Side-chain replacements in a nanobody directed at an N-acetyltransferase domain-containing protein

The starting design is a 121-residue nanobody modelled with all three of its complementarity-determining regions (CDRs) against an N-acetyltransferase domain-containing protein from Bacillales. All structures and effects on binding described here are computational predictions, not laboratory measurements. Residues are numbered sequentially along each chain, without an antibody numbering scheme.

Target sequence: MQYQLYEGMPPEDVIEQIMNLYETIFQTSSENIRNKMQKVDRLLVLVALDNGKVVGFKLGYEQGANEFYSCIGGVDSAYRRQGIGSTLMTMQHDTG

Starting nanobody sequence: QVQLQESGGGLEQPGGSLRLSCATSGVSSSGYAIGWYRQAPGKQRELVATFIGGIFIDYADFVEGRFTISRDNAKNTVYLQMNGLRPEDTAVYYCHALLMDEYGEDYEHYWGQGTQVTVSS

The predicted pose of the binder on its target:
């Protein structure tokens, strides 16, 4: 399991995988969150990768002097109980 | 135990207004997503409006600013204010909740029984 931090917008192939996983977990279009990520300050994106496959993510960003959306994320249900969620949470906490 | 109970549906004229309510229980104030979907006859269920992560609000494109989602945490209730109603808004409207653990690994979707909204043509 590889973990990757992006300071800013990730590569297109990574974004597409995050958006697909978002739509699976939240059962809604990812268009609005994708658009938000392009417009915010200090975007942080954390992903868990299984041989190049995004199986978990966390999104964080700042807007103005206040912090927002430090906890939008989720893990692929097939990858539960492998420490992915706790690792992403720890990485976000240490970075933010 | 999670329970979602919709109310406030009914018959309206084009351009009219309705306010839907969803009384929630077992969905603590930190339910990860909570909002509204709809299903018209012969169509798939589709998003209308939802809160995600407590702060982010997602509206479907067809809402076009006509509907507003809100919540009253003291009453454990989520609302959908529907203005400028059109015949194509005719559908069963469902309250929806996504509960998620702190790690984003264990999550489950819950649905209410639905409330009918009918807009005459």
């Amino acid at each position: 399991m590889q973990y990757q931090l992006y300071e800013g917008m990730p590569p297109e192939d990574v974004i597409e995988q995050i958006m697909n996983l978002y739509e699976t977990i939240f059962q809604t279009s990812s268009e609005n969150i994708r658009n938000k990520m392009q417009k915010v300050d200090r975007l942080l994106v954390l992903v868990a990768l299984d041989n190049g496959k995004v199986v978990g993510f966390k999104l964080g960003y700042e807007q103005g002097a206040n912090e927002f959306y430090s906890c939008i994320g989720g893990v692929d249900s097939a990858y539960r109980r492998q420490g992915i969620g706790s690792t992403l949470m720890t990485m976000q906490h240490d970075t933010g | 135990q999670v329970q979602l109970q919709e109310s406030g549906g009914g018959l309206e004229q084009p351009g009219g207004s309705l306010r839907l309510s969803c009384a929630t229980s077992g969905v603590s104030s930190s339910g990860y997503a909570i909002g509204w979907y709809r299903q018209a006859p012969g169509k798939q269920r589709e998003l209308v409006a939802t809160f995600i992560g407590g702060i982010f609000i997602d509206y479907a494109d067809f809402v076009e600013g006509r509907f507003t989602i809100s919540r009253d945490n003291a009453k454990n209730t989520v609302y959908l204010q529907m203005n400028g109603l059109r015949p194509e808004d005719t559908a069963v409207y469902y309250c929806h909740a996504l509960l998620m653990d702190e790690y984003g690994e264990d999550y489950e979707h819950y649905w209410g029984q639905g409330t009918q909204v009918t807009v005459s043509s």

The binder's Tyr32, Ile52 and Leu98 gather around Phe26, at the end of a target helix, while its Tyr37 and His109 hydrogen-bond to the target in the stretch from Ile25 to Gln27. CDR2 lies against the target's Asn32, Ile33, Tyr69 and Ile72. CDR3 reaches the target's Val75, the loop carrying Arg80 and Arg81, and the helix that follows. Each mutant is built from and compared with the incumbent, the best design so far.

Replacing Tyr59 with Arg in CDR2 leaves the modelled interface about as good as before. Both residues hydrogen-bond to the target's Asn32 through their own backbone, an interaction that needs no particular side chain. The binder's Tyr37 loses its bond to the backbone of target Phe26, at little apparent cost. The starting design remains the incumbent.

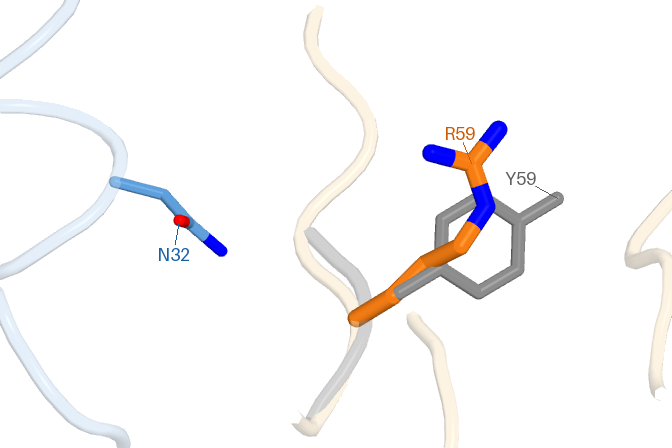
Tyr59 to Arg beside target Asn32, with the old side chain in gray, the new one in orange and the target in blue. In every panel, a dashed line is a polar contact in that particular model; the text counts only contacts that most of the models share.

Tyr107 to Asp, in CDR3, is disfavored by the calculation. The tyrosine packs against the target's Ile25, whereas the aspartate forms a salt bridge with the target's Arg80. Meanwhile the binder's Asp106 loses its own bridge to that arginine and His109 loses its bond to the Ile25 backbone, although Met100 gains contact with target Phe26. The new ion pair thus seems only to displace an existing one, at the price of nonpolar packing. Tyr107 stays.

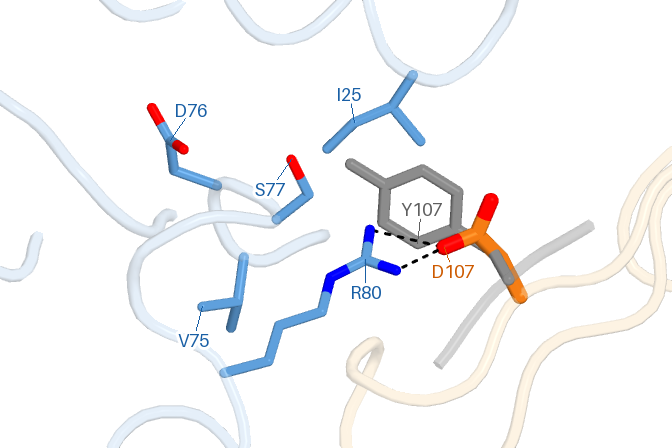
Tyr107 to Asp, with target Ile25, Val75, Asp76, Ser77 and Arg80.

With Tyr59 changed to Trp, the modelled interface deteriorates. The backbone hydrogen bond to the target's Asn32 persists, as it does with arginine, so the contacts do not explain the decline. The replacement is dropped.

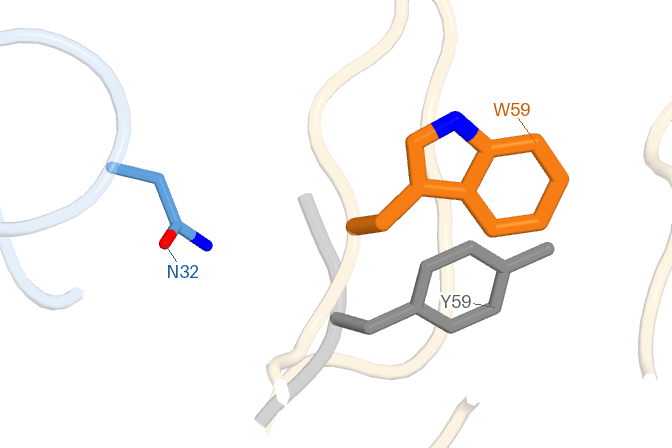
Tyr59 to Trp, next to target Asn32.

Tyr103 to Phe, in CDR3, is expected to make little difference. Either ring rests on Gly85, Ser86 and Met89 of a target helix, which suggests that the ring makes the contact and the hydroxyl is dispensable. The binder's Met100 again picks up target Phe26, without a net gain, and the incumbent is unchanged.

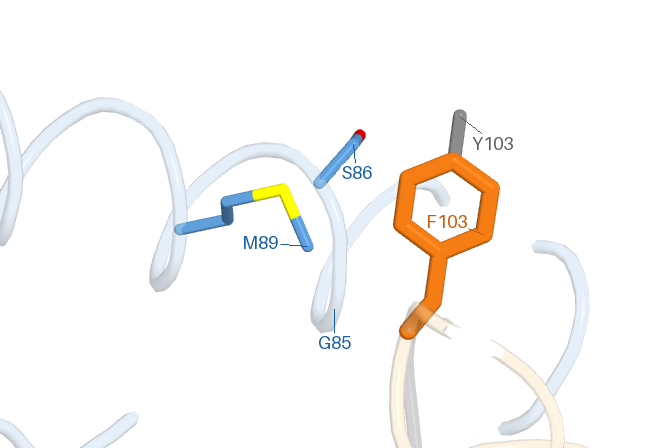
Tyr103 to Phe, with target Gly85, Ser86 and Met89.

The calculation strongly disfavors Glu105 to Val, also in CDR3. The glutamate lies against the target's Val75, Arg80 and Gly85 and hydrogen-bonds to the backbone of Arg81 and Gly85. This is where a loop enters a helix, a setting in which exposed backbone NH groups often hold an anion. Valine is short and has no polar group to offer them. The mutant cannot be placed reliably on the target, so its contacts are unknown, and Glu105 is retained.

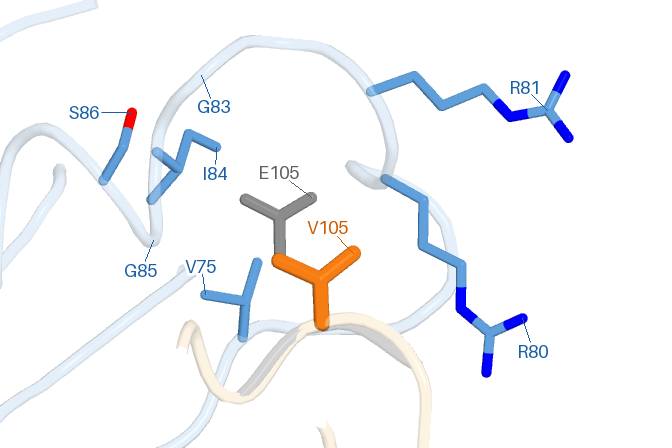
Glu105 to Val, with target Val75, Arg80, Arg81 and Gly83 through Ser86.

When Ile55 in CDR2 becomes Asn, the modelled interface improves. Isoleucine only packs against Tyr69, on a target strand. Asparagine keeps that contact and adds a hydrogen bond to the target's Tyr61, while the binder's Ile52 gains packing against target Ile72. A small amide plausibly suits a surface of tyrosines, which offer hydroxyls as well as rings, though the tighter packing nearby may also contribute. This mutant becomes the incumbent.

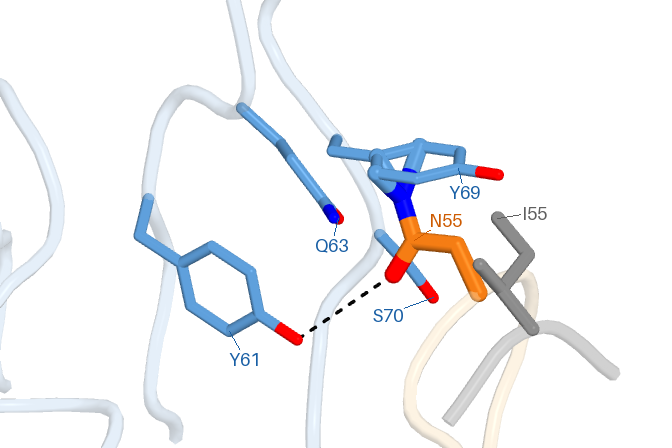
Ile55 to Asn, with target Tyr61, Gln63, Tyr69 and Ser70.

Phe56 to Trp, at the adjacent position, is expected to hurt. In the incumbent, the phenyl ring spans the target's Asn32, Ile33 and Lys36 on one side and Ile72 on the other. The indole keeps only Ile33 and Lys36, and the binder's Tyr32 loses its bond to the backbone of target Gly73. The larger ring apparently cannot sit in the same way between helix and loop, and it is not adopted.

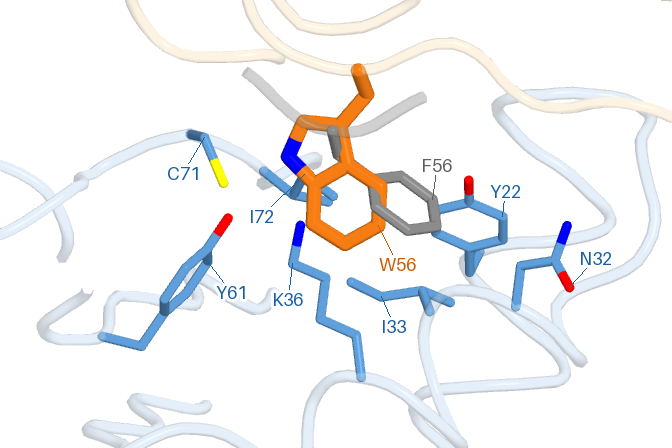
Phe56 to Trp, with target residues including Asn32, Ile33, Lys36 and Ile72.

Changing Ile52 in CDR2 to Thr makes the modelled interface deteriorate sharply. Isoleucine touches both Phe26 and Ile72 of the target, while the smaller, more polar threonine makes no lasting contact. The binder's Phe56 also loses target Ile33 and Ile72, and its Tyr32 loses the bond to target Gly73. Ile52 appears to hold together a hydrophobic cluster on which its neighbors depend, and it stays.

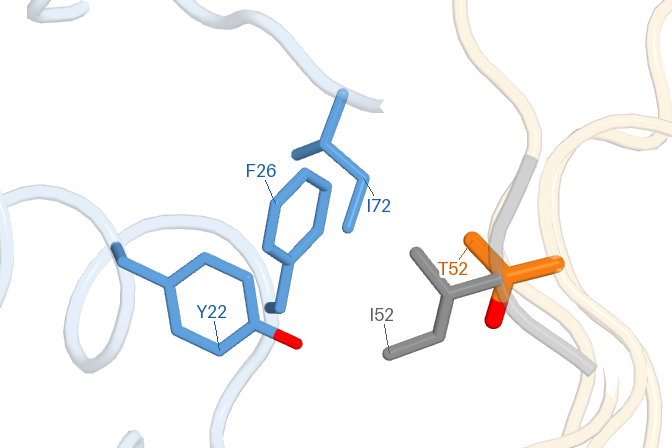
Ile52 to Thr, with target Tyr22, Phe26 and Ile72.

Phe56 to Ile is heavily disfavored by the calculation. Of the phenylalanine's target partners, isoleucine retains only Ile72. The binder's Ile52 loses contact with that residue, and both the packing of Asp58 and the backbone bond of Tyr59 to target Asn32 disappear. Together with the tryptophan result, this suggests that the site needs the size and flat shape of a phenyl ring, beyond simple hydrophobicity. Phe56 is kept.

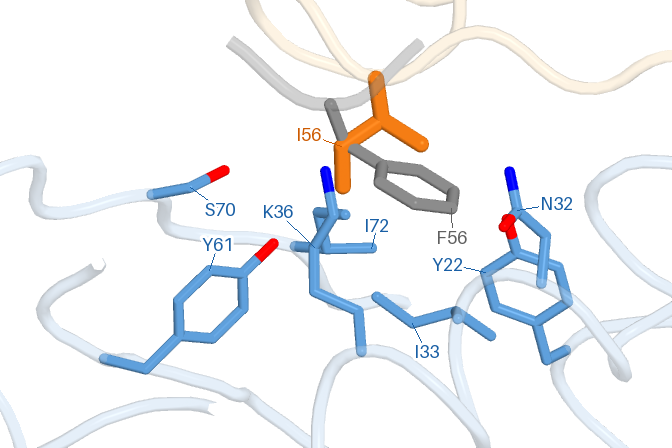
Phe56 to Ile, with target residues including Asn32, Ile33, Lys36 and Ile72.

Tyr32 to Asp, in CDR1, is expected to help. The tyrosine packs against the target's Phe26 and hydrogen-bonds to the backbone of Cys71 and Gly73, whereas the aspartate only grazes Phe26. Elsewhere, the binder's Asp58 gains a hydrogen bond to target Thr28 and Leu98 gains packing on target Ile25, while His109 loses contact with Phe26. The local contacts do not account for the improvement, although removing a bulky ring may let the surrounding residues settle more closely. The mutant, carrying both Asn55 and Asp32, becomes the incumbent.

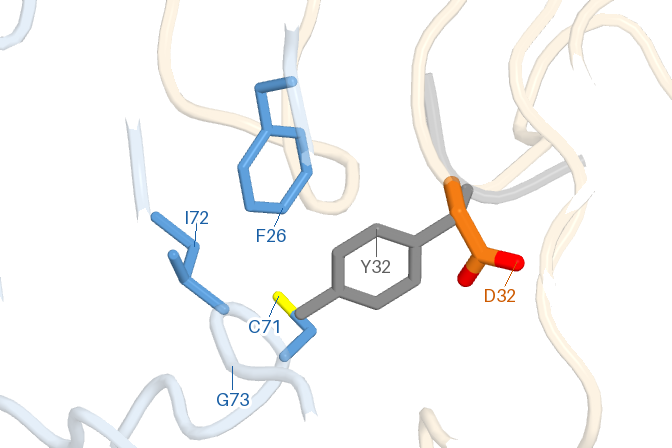
Tyr32 to Asp, with target Phe26, Cys71, Ile72 and Gly73.

Gly53 to Tyr, in CDR2, is expected to hurt considerably. Glycine makes only glancing contact with the target's Cys71 and Ile72. Tyrosine packs against Cys71, but the binder's Asn55 comes away from target Tyr69. A large side chain here may push the loop off the target, or the loop may rely on glycine's backbone flexibility. Gly53 remains.

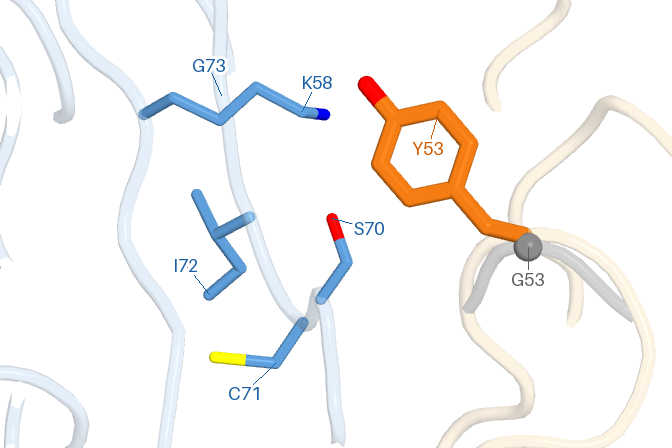
Gly53 to Tyr, with the old binder laid onto the new pose and target Lys58 and Ser70 through Gly73 drawn.

The replacement of Gly104 with Ser in CDR3 causes a large deterioration in the modelled interface. Glycine forms a backbone-to-backbone hydrogen bond with the target's Val75. With serine that bond is gone, the residue merely brushes target Arg81, and the binder shifts position. Its Tyr107 gains contact with target Gly74, but Asn55, Tyr103 and Asp106 lose target Tyr69, Gly85 and Arg80, respectively. The disruption thus reaches both CDR3 and CDR2, and the mutant is set aside.

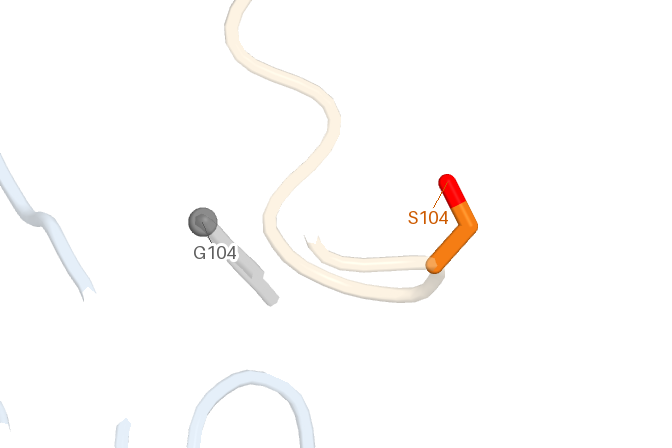
Gly104 to Ser, with the old binder laid onto the new pose and no target residue near enough to be drawn.

For Gly104 to Phe, the calculation shows no clear preference. Phenylalanine preserves the backbone bond to the target's Val75 and lays its ring against the target's Lys58, Cys71, Gly73 and Gly74. There is evidently room for a side chain, so bulk alone cannot explain the serine result. Across the three residues tested, the outcome seems to follow whether the Val75 bond survives. The added packing brings no clear benefit, and the incumbent keeps glycine.

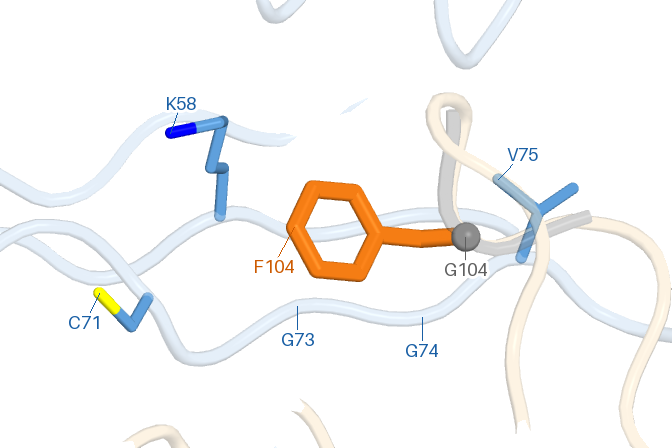
Gly104 to Phe, with target Lys58, Cys71, Gly73, Gly74 and Val75.

Leu98 to His, in CDR3, is strongly disfavored by the calculation. Leucine packs against the target's Ile25 and Phe26, and a polar imidazole is probably a poor match for these nonpolar side chains. No dependable arrangement of the complex emerges for the mutant, so this reading rests on the incumbent's contacts alone. Leu98 is retained.

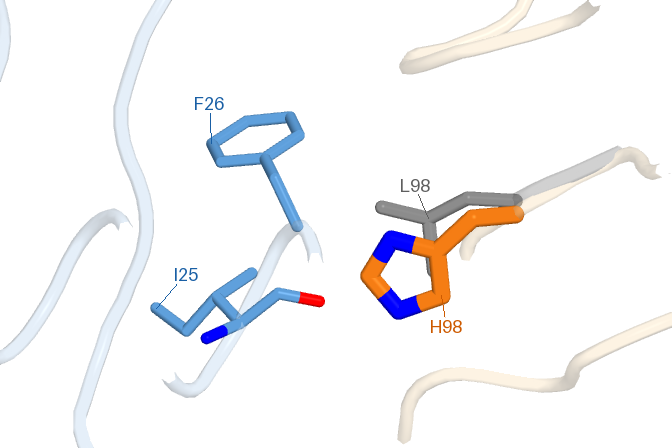
Leu98 to His, with the mutant laid onto the earlier design's pose beside target Ile25 and Phe26.

Exchanging Glu105 for Gln is expected to hurt. In the incumbent, glutamate hydrogen-bonds to the backbone of the target's Arg81, Ile84 and Gly85. Glutamine still packs against Val75 and Gly85 but loses those bonds and the contact with Arg80, and the binder's Tyr107 loses its bond to the Val75 backbone. Because the two side chains are nearly the same size, the result points to the carboxylate itself as the important feature, consistent with the larger loss for valine. The glutamate stays.

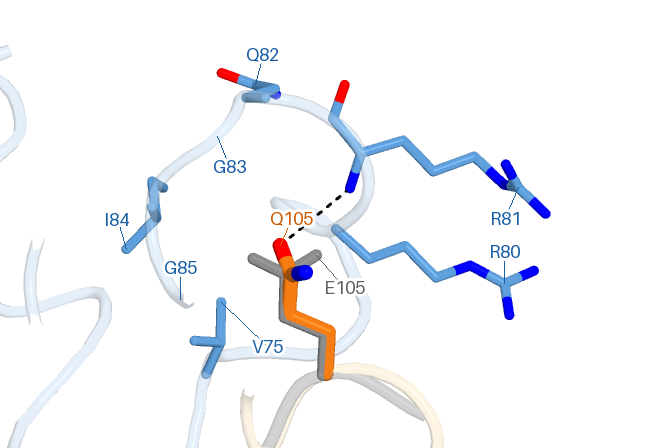
Glu105 to Gln, with target Val75 and Arg80 through Gly85.

With Ile52 replaced by Leu, the modelled interface deteriorates markedly. Leucine keeps the target's Phe26 and Ile72 and even reaches Tyr22. However, the binder's Asn55 loses target Tyr69, Phe56 loses Ile72, and Asp58 loses its bond to Thr28. Moving the branch point of the side chain seems enough to unsettle the rest of CDR2. As threonine also fares badly, the position appears to need both the shape and the nonpolar bulk of isoleucine, and the incumbent stands.

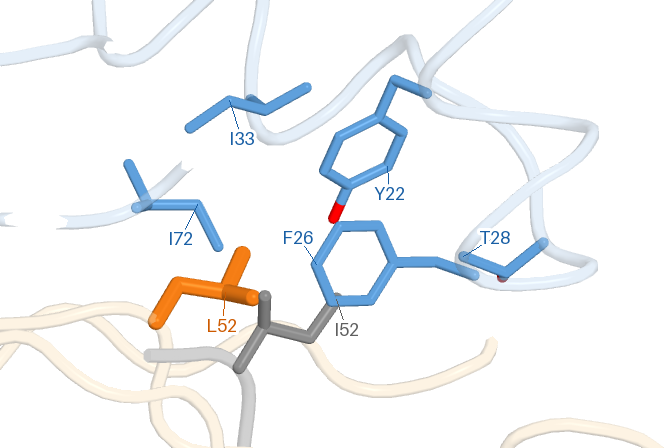
Ile52 to Leu, with target Tyr22, Phe26, Thr28, Ile33 and Ile72.

The best design overall carries Ile55 to Asn and Tyr32 to Asp, and the calculation favors it greatly over the starting design. Its interface is predicted with moderate confidence. In this model the binder's Asn55 still packs against target Tyr69, but its hydrogen bond to Tyr61 is not evident, so that bond is an uncertain explanation for the gain.

Final nanobody sequence: QVQLQESGGGLEQPGGSLRLSCATSGVSSSGDAIGWYRQAPGKQRELVATFIGGNFIDYADFVEGRFTISRDNAKNTVYLQMNGLRPEDTAVYYCHALLMDEYGEDYEHYWGQGTQVTVSS

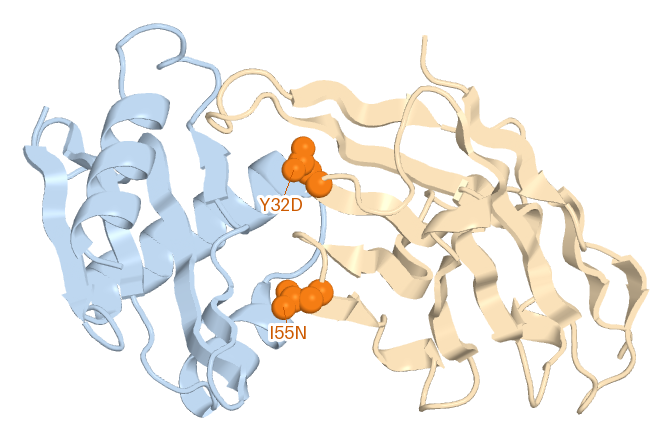
The final complex, with the target in pale blue, the binder in pale orange and the side chains that differ from the start as orange spheres.

The predictions favor a binder that covers the target's Ile25, Phe26, Ile33 and Ile72 with closely fitted nonpolar side chains, namely Ile52, Phe56 and Leu98. They also favor a glutamate at binder position 105 for the target backbone at Arg81, Ile84 and Gly85, and a residue at 104 that preserves the backbone bond to target Val75, as glycine and phenylalanine do. Either tyrosine or phenylalanine serves at 103, and tyrosine is preferred to aspartate at 107. Smaller polar residues are favored at binder positions 55 and 32, in the form of asparagine and aspartate. The changes to avoid, according to these models, are added polarity or altered shape in the hydrophobic cluster, loss of the carboxylate at 105, serine at 104, tyrosine at 53 and tryptophan at 59.